Side-chain substitutions in a minibinder directed at RecX

The target is the regulatory protein RecX from Nocardioides.

Target sequence: MPAADFKHADLSTLDAVRDTSDVFKVTPSAVVTRARRLNILGKQEADRYLEELRIAYERGGNPPRRAAKGLKALRKYNGVECSRRMLALYDAQGVSRGDFCRVMFSNKFRGAQSINDYRALVA

Starting sequence of the 67-residue minibinder: PSADQIFQMAYDRIVRMVEKIESKEDILRIKSAVEKAAAFVKREGNMSPDSLAKLRLLKAVVEQLMQ

This is the structural model for those sequences.
């Protein structure tokens, strides 16, 4: 897409960033990175959007309160003692993050932040 | 039921056994159940990625319990 069309895109909120990514057929993080390179976004705001996108990916797109409720349900299904042992394996690098999230979370949550939140729930 | 469904039933049972460990005998029963599940998976030879990941984790749990 031409840079002139991109320079007029609304990037004032993360939702606007996502809408822009749909228009230009790229990922939201690609939108933010390009906007930073073109000086449409400052470094601080670009870094903030990238962090928010990372957290959302790790939560499967869930807001924090819904993510916590989902993790509590998974704790009940998986069992507390089994969860503690699987977390110990993860912490000792005996199981990958991908395998952990596939088995323990059915990939509904991904990434280290969700695992940290889960560890706090089963502690 | 499919091979993956049969494995899932074994997985769920083993997870409950891990939850209720009270003795060394319980650990040995879990080890045996995981070995039987592994043999089943080897015999079937066409298991889903989810089932294979679950088996890998159960084997790792058994190694941990045997330490």
């Amino acid at each position: 897409m031409p840079a002139a069309d991109f320079k007029h895109a609304d990037l004032s909120t993360l939702d606007a960033v996502r809408d822009t990514s749909d228009v230009f057929k790229v990922t939201p993080s690609a939108v933010v990175t390009r906007a930073r390179r073109l000086n449409i976004l400052g470094k601080q705001e670009a870094d903030r959007y990238l962090e928010e996108l990372r957290i959302a990916y790790e939560r499967g797109g869930n807001p924090p309160r819904r993510a916590a409720k989902g993790l509590k349900a998974l704790r009940k299904y998986n069992g507390v003692e089994c969860s503690r042992r699987m977390l110990a394996l993860y912490d000792a690098q005996g199981v990958s993050r991908g395998d952990f999230c596939r088995v323990m979370f059915s990939n509904k949550f991904r990434g280290a932040q969700s695992i940290n939140d889960y560890r706090a729930l089963v502690a | 039921p499919s091979a993956d469904q049969i494995f899932q039933m074994a997985y769920d049972r083993i997870v409950r056994m891990v939850e209720k460990i009270e003795s060394k005998e319980d650990i040995l029963r879990i080890k045996s159940a995981v070995e039987k599940a592994a043999a089943f998976v080897k015999r079937e030879g066409n298991m889903s990625p989810d089932s294979l990941a679950k088996l890998r984790l159960l084997k790792a749990v058994v190694e941990q319990l045997m330490q």

All structures and binding effects described here are computed predictions, and none has been measured.

The first step, Ala60Leu in helix 3 of the binder, improves predicted binding over the starting design. Alanine already rests against the target's Leu89, and leucine keeps that partner. The longer aliphatic side chain probably covers the same hydrophobic surface more fully. This variant becomes the incumbent, the best design so far, on which each new substitution is made and against which it is judged.

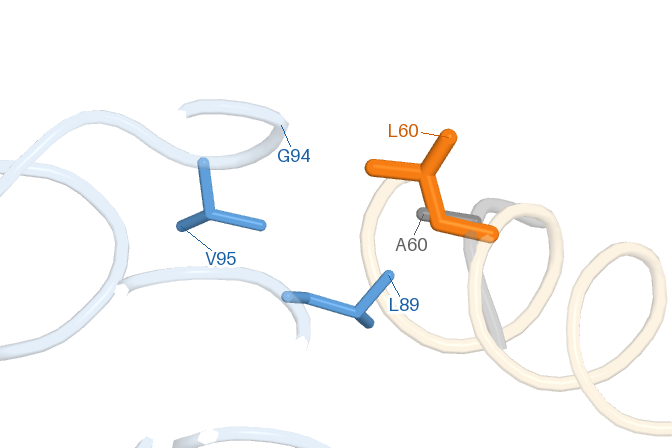
Ala60Leu beside target Leu89, Gly94 and Val95, with the old side chain in gray, the new one in orange and the target's residues in blue. Only one of the repeated predictions is pictured each time, with dashes for its possible hydrogen bonds; some don't hold up in repeat predictions, and the text doesn't count them.

Pro49Lys, also in helix 3, brings a predicted gain and is carried forward. Both residues only graze the target's Arg102, so the local contacts do not explain the result, although a hydrogen bond appears elsewhere, between binder Gln8 and target Tyr77. Replacing the rigid proline may let the binder settle a little differently.

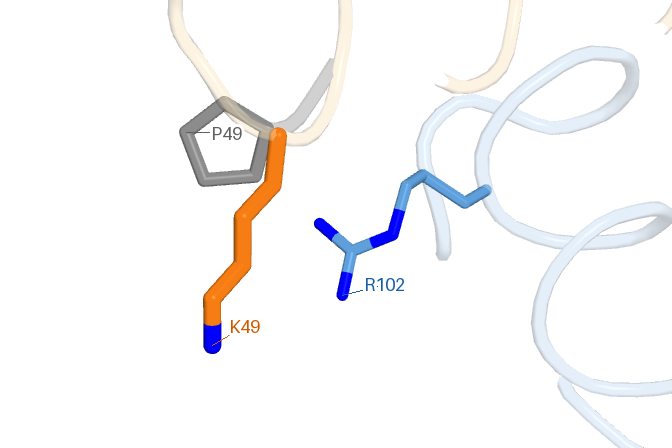
Pro49Lys shown with the target's Arg102.

With Gln8Glu in helix 1, predicted binding is essentially unchanged, and the incumbent stays. The glutamine's hydrogen bond to target Tyr77 gives way to a marginal contact between glutamate and the same tyrosine. That bond therefore seems to contribute little, and it is unlikely to account for the preceding gain.

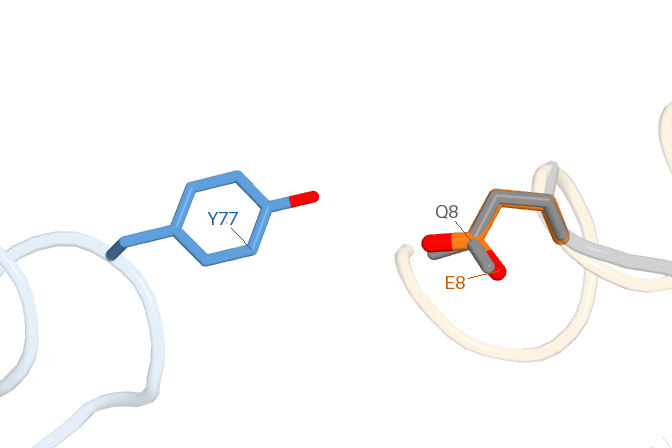
Gln8Glu shown with the target's Tyr77.

Arg56Met in helix 3 causes a large predicted loss. Arginine forms a salt bridge with the target's Asp99, whereas the methionine variant cannot be placed on the target with confidence. Methionine is long and flexible but uncharged, which suggests that the charge pairing is what matters here.

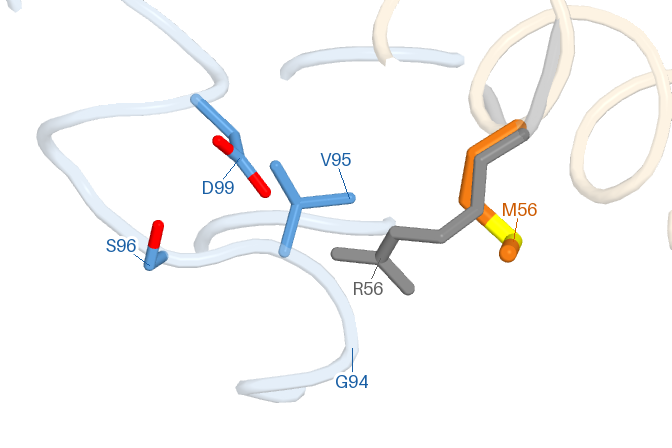
Arg56Met laid onto the earlier design's pose, near target Gly94, Val95, Ser96 and Asp99.

The next step, Leu65Arg near the end of helix 3, leaves the design far less likely to bind, by the model. Leucine lies against the target's Arg85, a residue whose aliphatic stem can serve as a nonpolar surface. No reliable complex emerges after the substitution, plausibly because it sets one positive charge beside another.

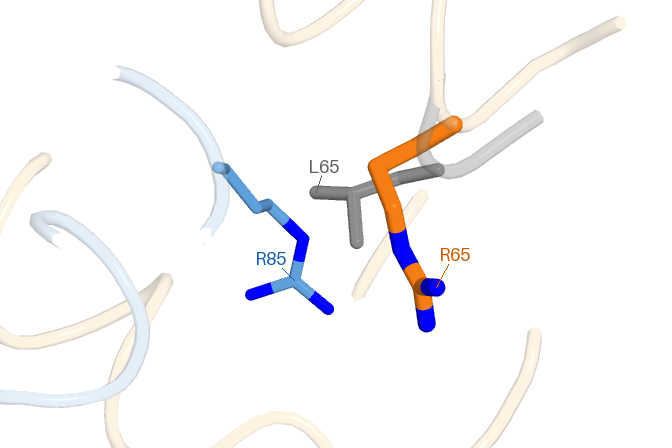
Leu65Arg shown with the target's Arg85.

Ala53Lys sharply reduces predicted binding. This helix 3 alanine sits at the edge of contact with target Asp99, Arg102 and Val103, and with lysine the binder's placement becomes uncertain. Although lysine could in principle pair with the aspartate, there may be too little room for a long side chain.

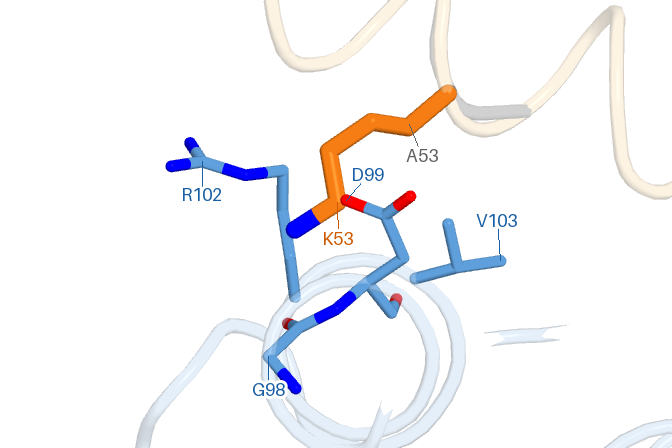
Ala53Lys laid onto the earlier design's pose, near target Gly98, Asp99, Arg102 and Val103.

A large predicted loss follows Arg56Gln. The substitution removes the arginine that bridges to target Asp99, and the model finds no dependable binding arrangement. Glutamine can donate hydrogen bonds, yet it serves no better than methionine, which strengthens the inference that this position needs a positive charge.

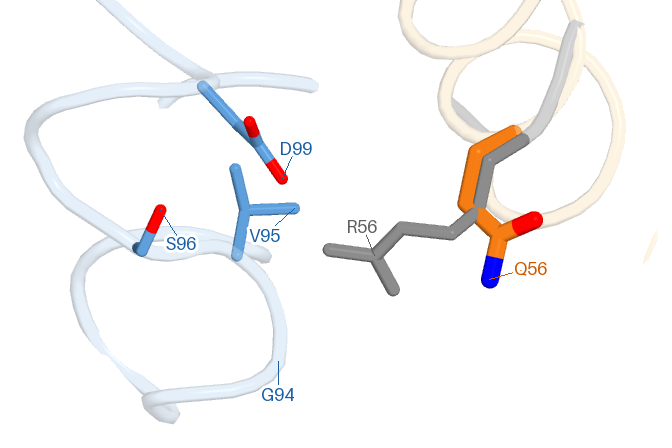
Arg56Gln laid onto the earlier design's pose, near target Gly94, Val95, Ser96 and Asp99.

Ala53Phe greatly reduces predicted binding. Where alanine made only glancing contact, the ring presses against target Val95, Asp99 and Val103, and binder Glu19 gains contact with target Val80. However, the salt bridge from binder Arg56 to target Asp99 disappears, as do the contact of binder Leu57 with target Val95 and the hydrogen bond of binder Gln8 with target Tyr77. The ring appears to win its contacts by displacing more valuable ones.

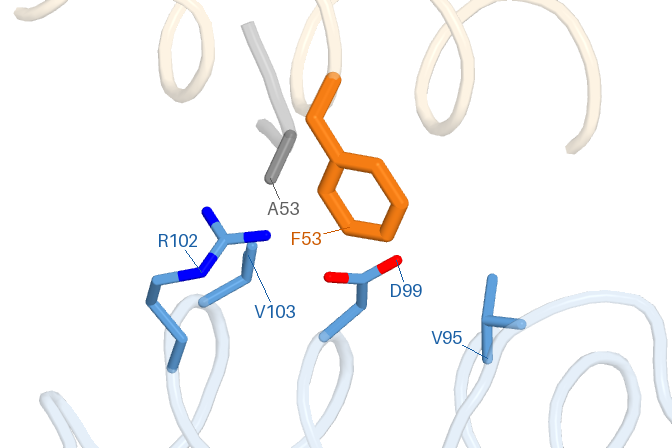
Ala53Phe among target Val95, Asp99, Arg102 and Val103.

By the model, Leu60Glu makes binding much less likely. The incumbent's leucine lies against target Leu89, while the glutamate variant has no well-defined position on the target. Burying a carboxylate against a hydrocarbon side chain costs hydration and offers nothing in return, which would explain why leucine ranks above alanine here and glutamate fares so poorly.

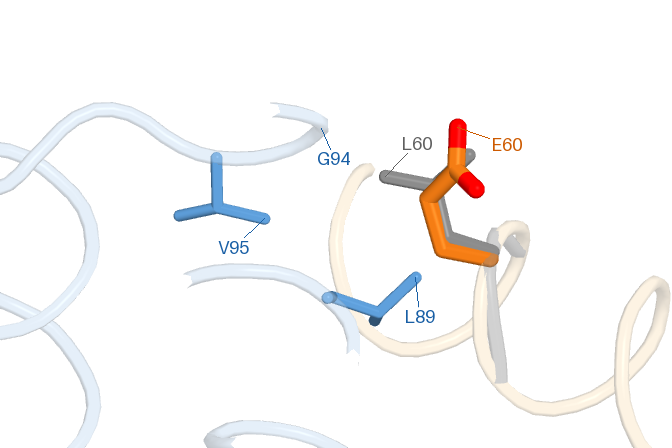
Leu60Glu laid onto the earlier design's pose, near target Leu89, Gly94 and Val95.

Gln64His in helix 3 produces a large predicted loss. Glutamine runs alongside the target's Arg85, and with histidine the complex is no longer modelled with confidence. A stiff imidazole ring may be unable to follow the arginine as a flexible amide side chain can.

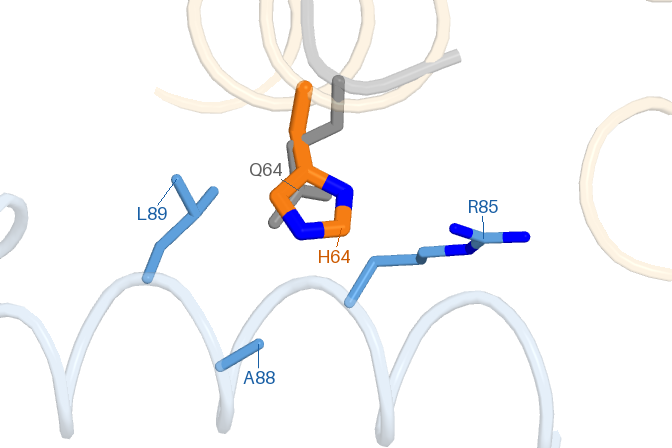
Gln64His shown with target Arg85, Ala88 and Leu89.

Predicted binding is improved by Leu57Met, which joins the incumbent. Leucine at this helix 3 position contacts target Met86, Val95 and Val103. Methionine keeps those partners and also reaches target Phe100. Its unbranched, flexible side chain probably extends further into this hydrophobic cluster while remaining nonpolar.

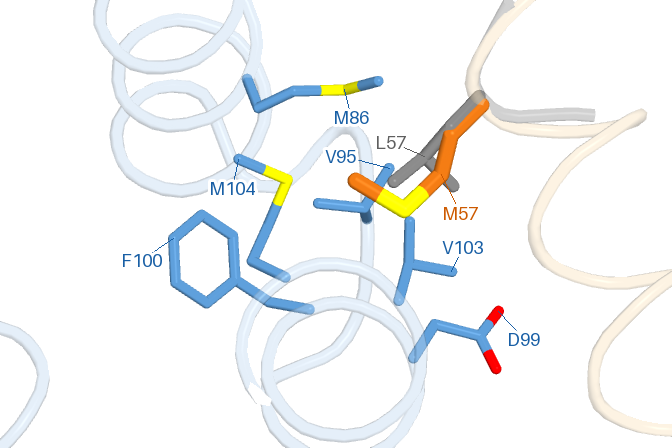
Leu57Met among target Met86, Val95, Asp99, Phe100, Val103 and Met104.

Val15Tyr in helix 1 strongly reduces predicted binding. Valine fits against the target's Cys82, whereas the tyrosine variant yields no trustworthy complex. The likeliest reading is steric, with a site that suits a compact nonpolar group unable to hold a phenol ring.

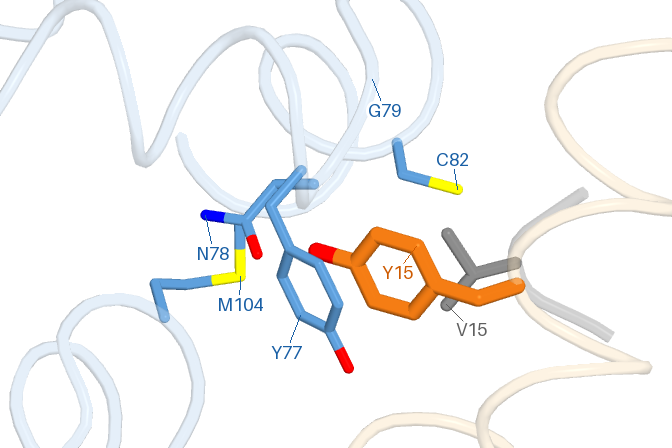
Val15Tyr shown with target Tyr77, Asn78, Gly79, Cys82 and Met104.

With Gln64Trp, the model rates the design far less likely to bind. In the current incumbent, glutamine both lies against target Arg85 and hydrogen-bonds to it, and tryptophan leaves the binding geometry unresolved. Taken with histidine, this suggests that aromatic rings are poor replacements for a slender polar side chain here.

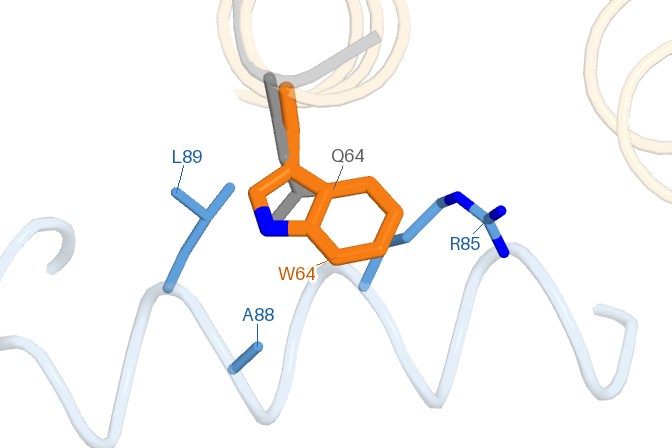
Gln64Trp shown with target Arg85, Ala88 and Leu89.

Glu22Lys leaves predicted binding about the same and is not retained. The position lies in a binder loop, and neither residue makes lasting contact with the target. That is presumably why even a reversal of charge has so little effect.

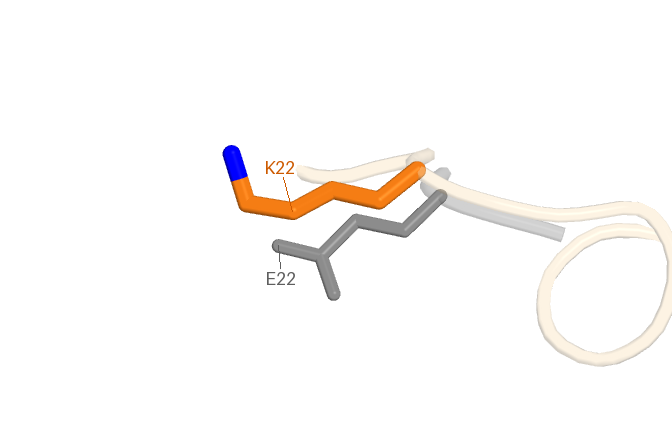
Glu22Lys, with no target residue close enough to be drawn.

Met57Glu gives a large predicted loss. Methionine is nestled among target Met86, Val95, Phe100 and Val103, and the glutamate variant cannot be positioned reliably. Glutamate is not very different in size, so the probable cause is a charge in surroundings that accept the nonpolar leucine and methionine.

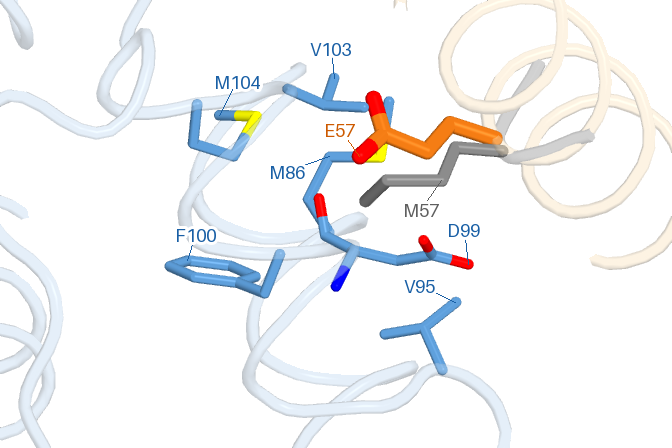
Met57Glu laid onto the earlier design's pose, near target Met86, Val95, Asp99, Phe100, Val103 and Met104.

After Val18Arg in helix 1, predicted binding is roughly unchanged, and the incumbent keeps its valine. Valine contacts target Glu81 and Cys82, whereas arginine hydrogen-bonds to target Asn78 and to the backbone of target Val103, with the binder in a different pose. The tie thus compares different arrangements and does not show that arginine fits where valine sat.

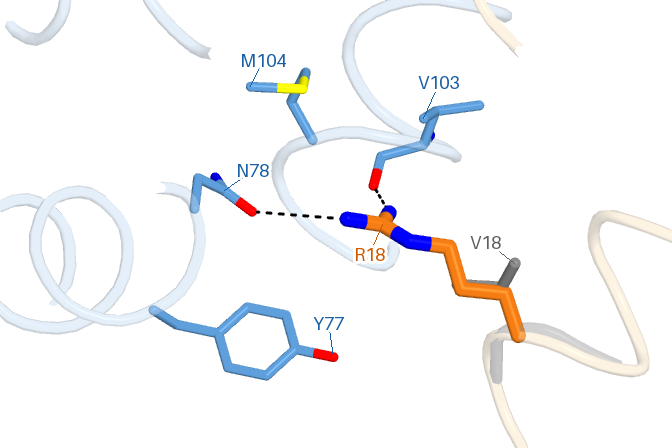
Val18Arg with the old binder laid onto the new pose, near target Tyr77, Asn78, Val103 and Met104.

Glu19Asn, in helix 1, yields a predicted gain and enters the incumbent. Glutamate touches target Gly79 and hydrogen-bonds to the backbone of target Val80 and Glu81. Asparagine bonds to the backbone of target Asn78, Glu81 and Cys82, and lies against Gly79 and Cys82. Its amide can both donate and accept hydrogen bonds, which may suit this junction of loop and helix better than a carboxylate that only accepts them. Elsewhere, binder Gln64 gains a bond to the backbone of target Arg85, while binder Arg16 loses its bonds to the backbone of target Tyr77 and Asn78, so the effect may not be wholly local.

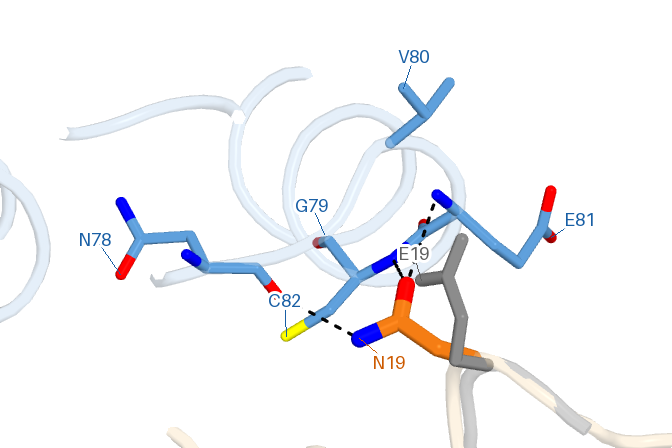
Glu19Asn beside target Asn78, Gly79, Val80, Glu81 and Cys82.

Ala53Glu reduces predicted binding and is set aside. Alanine scarcely reaches the target, but glutamate lies against target Asp99, bringing negative charges together. A new hydrogen bond from binder Asn19 to the backbone of target Val80 does not make up the difference. Repulsion probably contributes, but since lysine and phenylalanine bring still larger predicted losses, added bulk seems to be the shared problem.

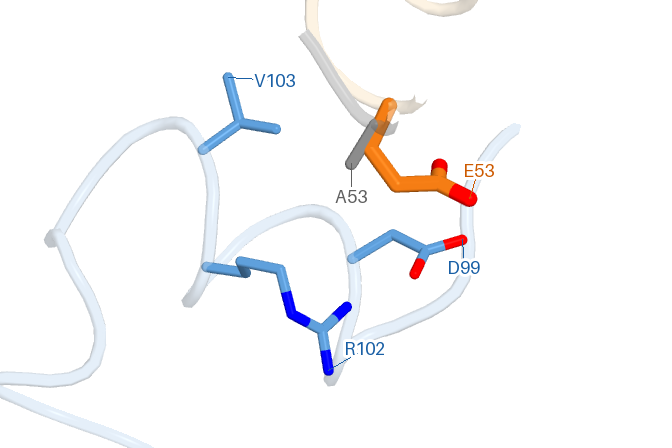
Ala53Glu shown with target Asp99, Arg102 and Val103.

The best design of the series is Glu19Asn/Pro49Lys/Leu57Met/Ala60Leu. Its predicted binding is greatly improved over the start, and its interface is modelled with confidence.

Final sequence: PSADQIFQMAYDRIVRMVNKIESKEDILRIKSAVEKAAAFVKREGNMSKDSLAKLRMLKLVVEQLMQ

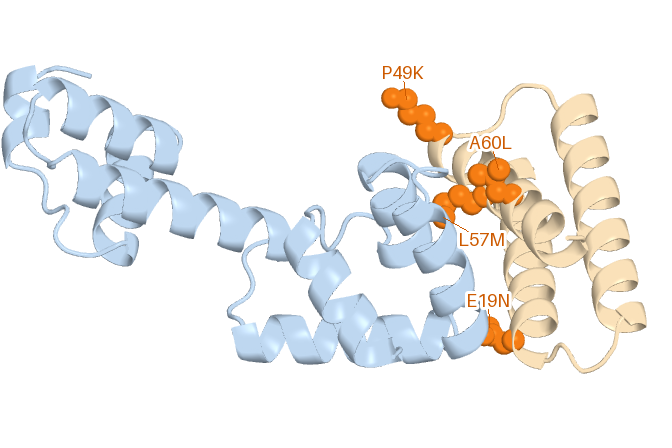
The whole final complex, with the target in pale blue, the binder in pale orange and the side chains of Glu19Asn/Pro49Lys/Leu57Met/Ala60Leu as orange spheres.

The predictions favor a binder whose helix 3 presents aliphatic side chains to the target's hydrophobic patch. Methionine is preferred at binder position 57, where it meets target Met86, Val95, Phe100 and Val103, and leucine at position 60, against target Leu89. Around this core, the model favors binder Arg56 for its salt bridge to target Asp99, a small alanine at position 53, and a flexible, polar Gln64 together with a nonpolar Leu65 along target Arg85. Binder Asp50 also pairs with target Arg102, and binder Lys54, Val61 and Asp12 contact target Val103, Met86 and Tyr77 respectively, although no substitution tests these. Binder Lys49 is preferred to proline despite lying near the like charge of target Arg102, for reasons the contacts leave open.

On helix 1, the predictions favor a compact valine at position 15 against target Cys82 and an asparagine at position 19 that hydrogen-bonds to the target backbone. Binder positions 8 and 22 tolerate the changes tried, and position 18 accepts arginine with a change of pose. The features that the predictions disfavor are a charge at the nonpolar positions 57, 60 and 65, a neutral residue at 56, aromatic rings at 15 and 64, and a larger side chain at 53, even one that adds contacts of its own.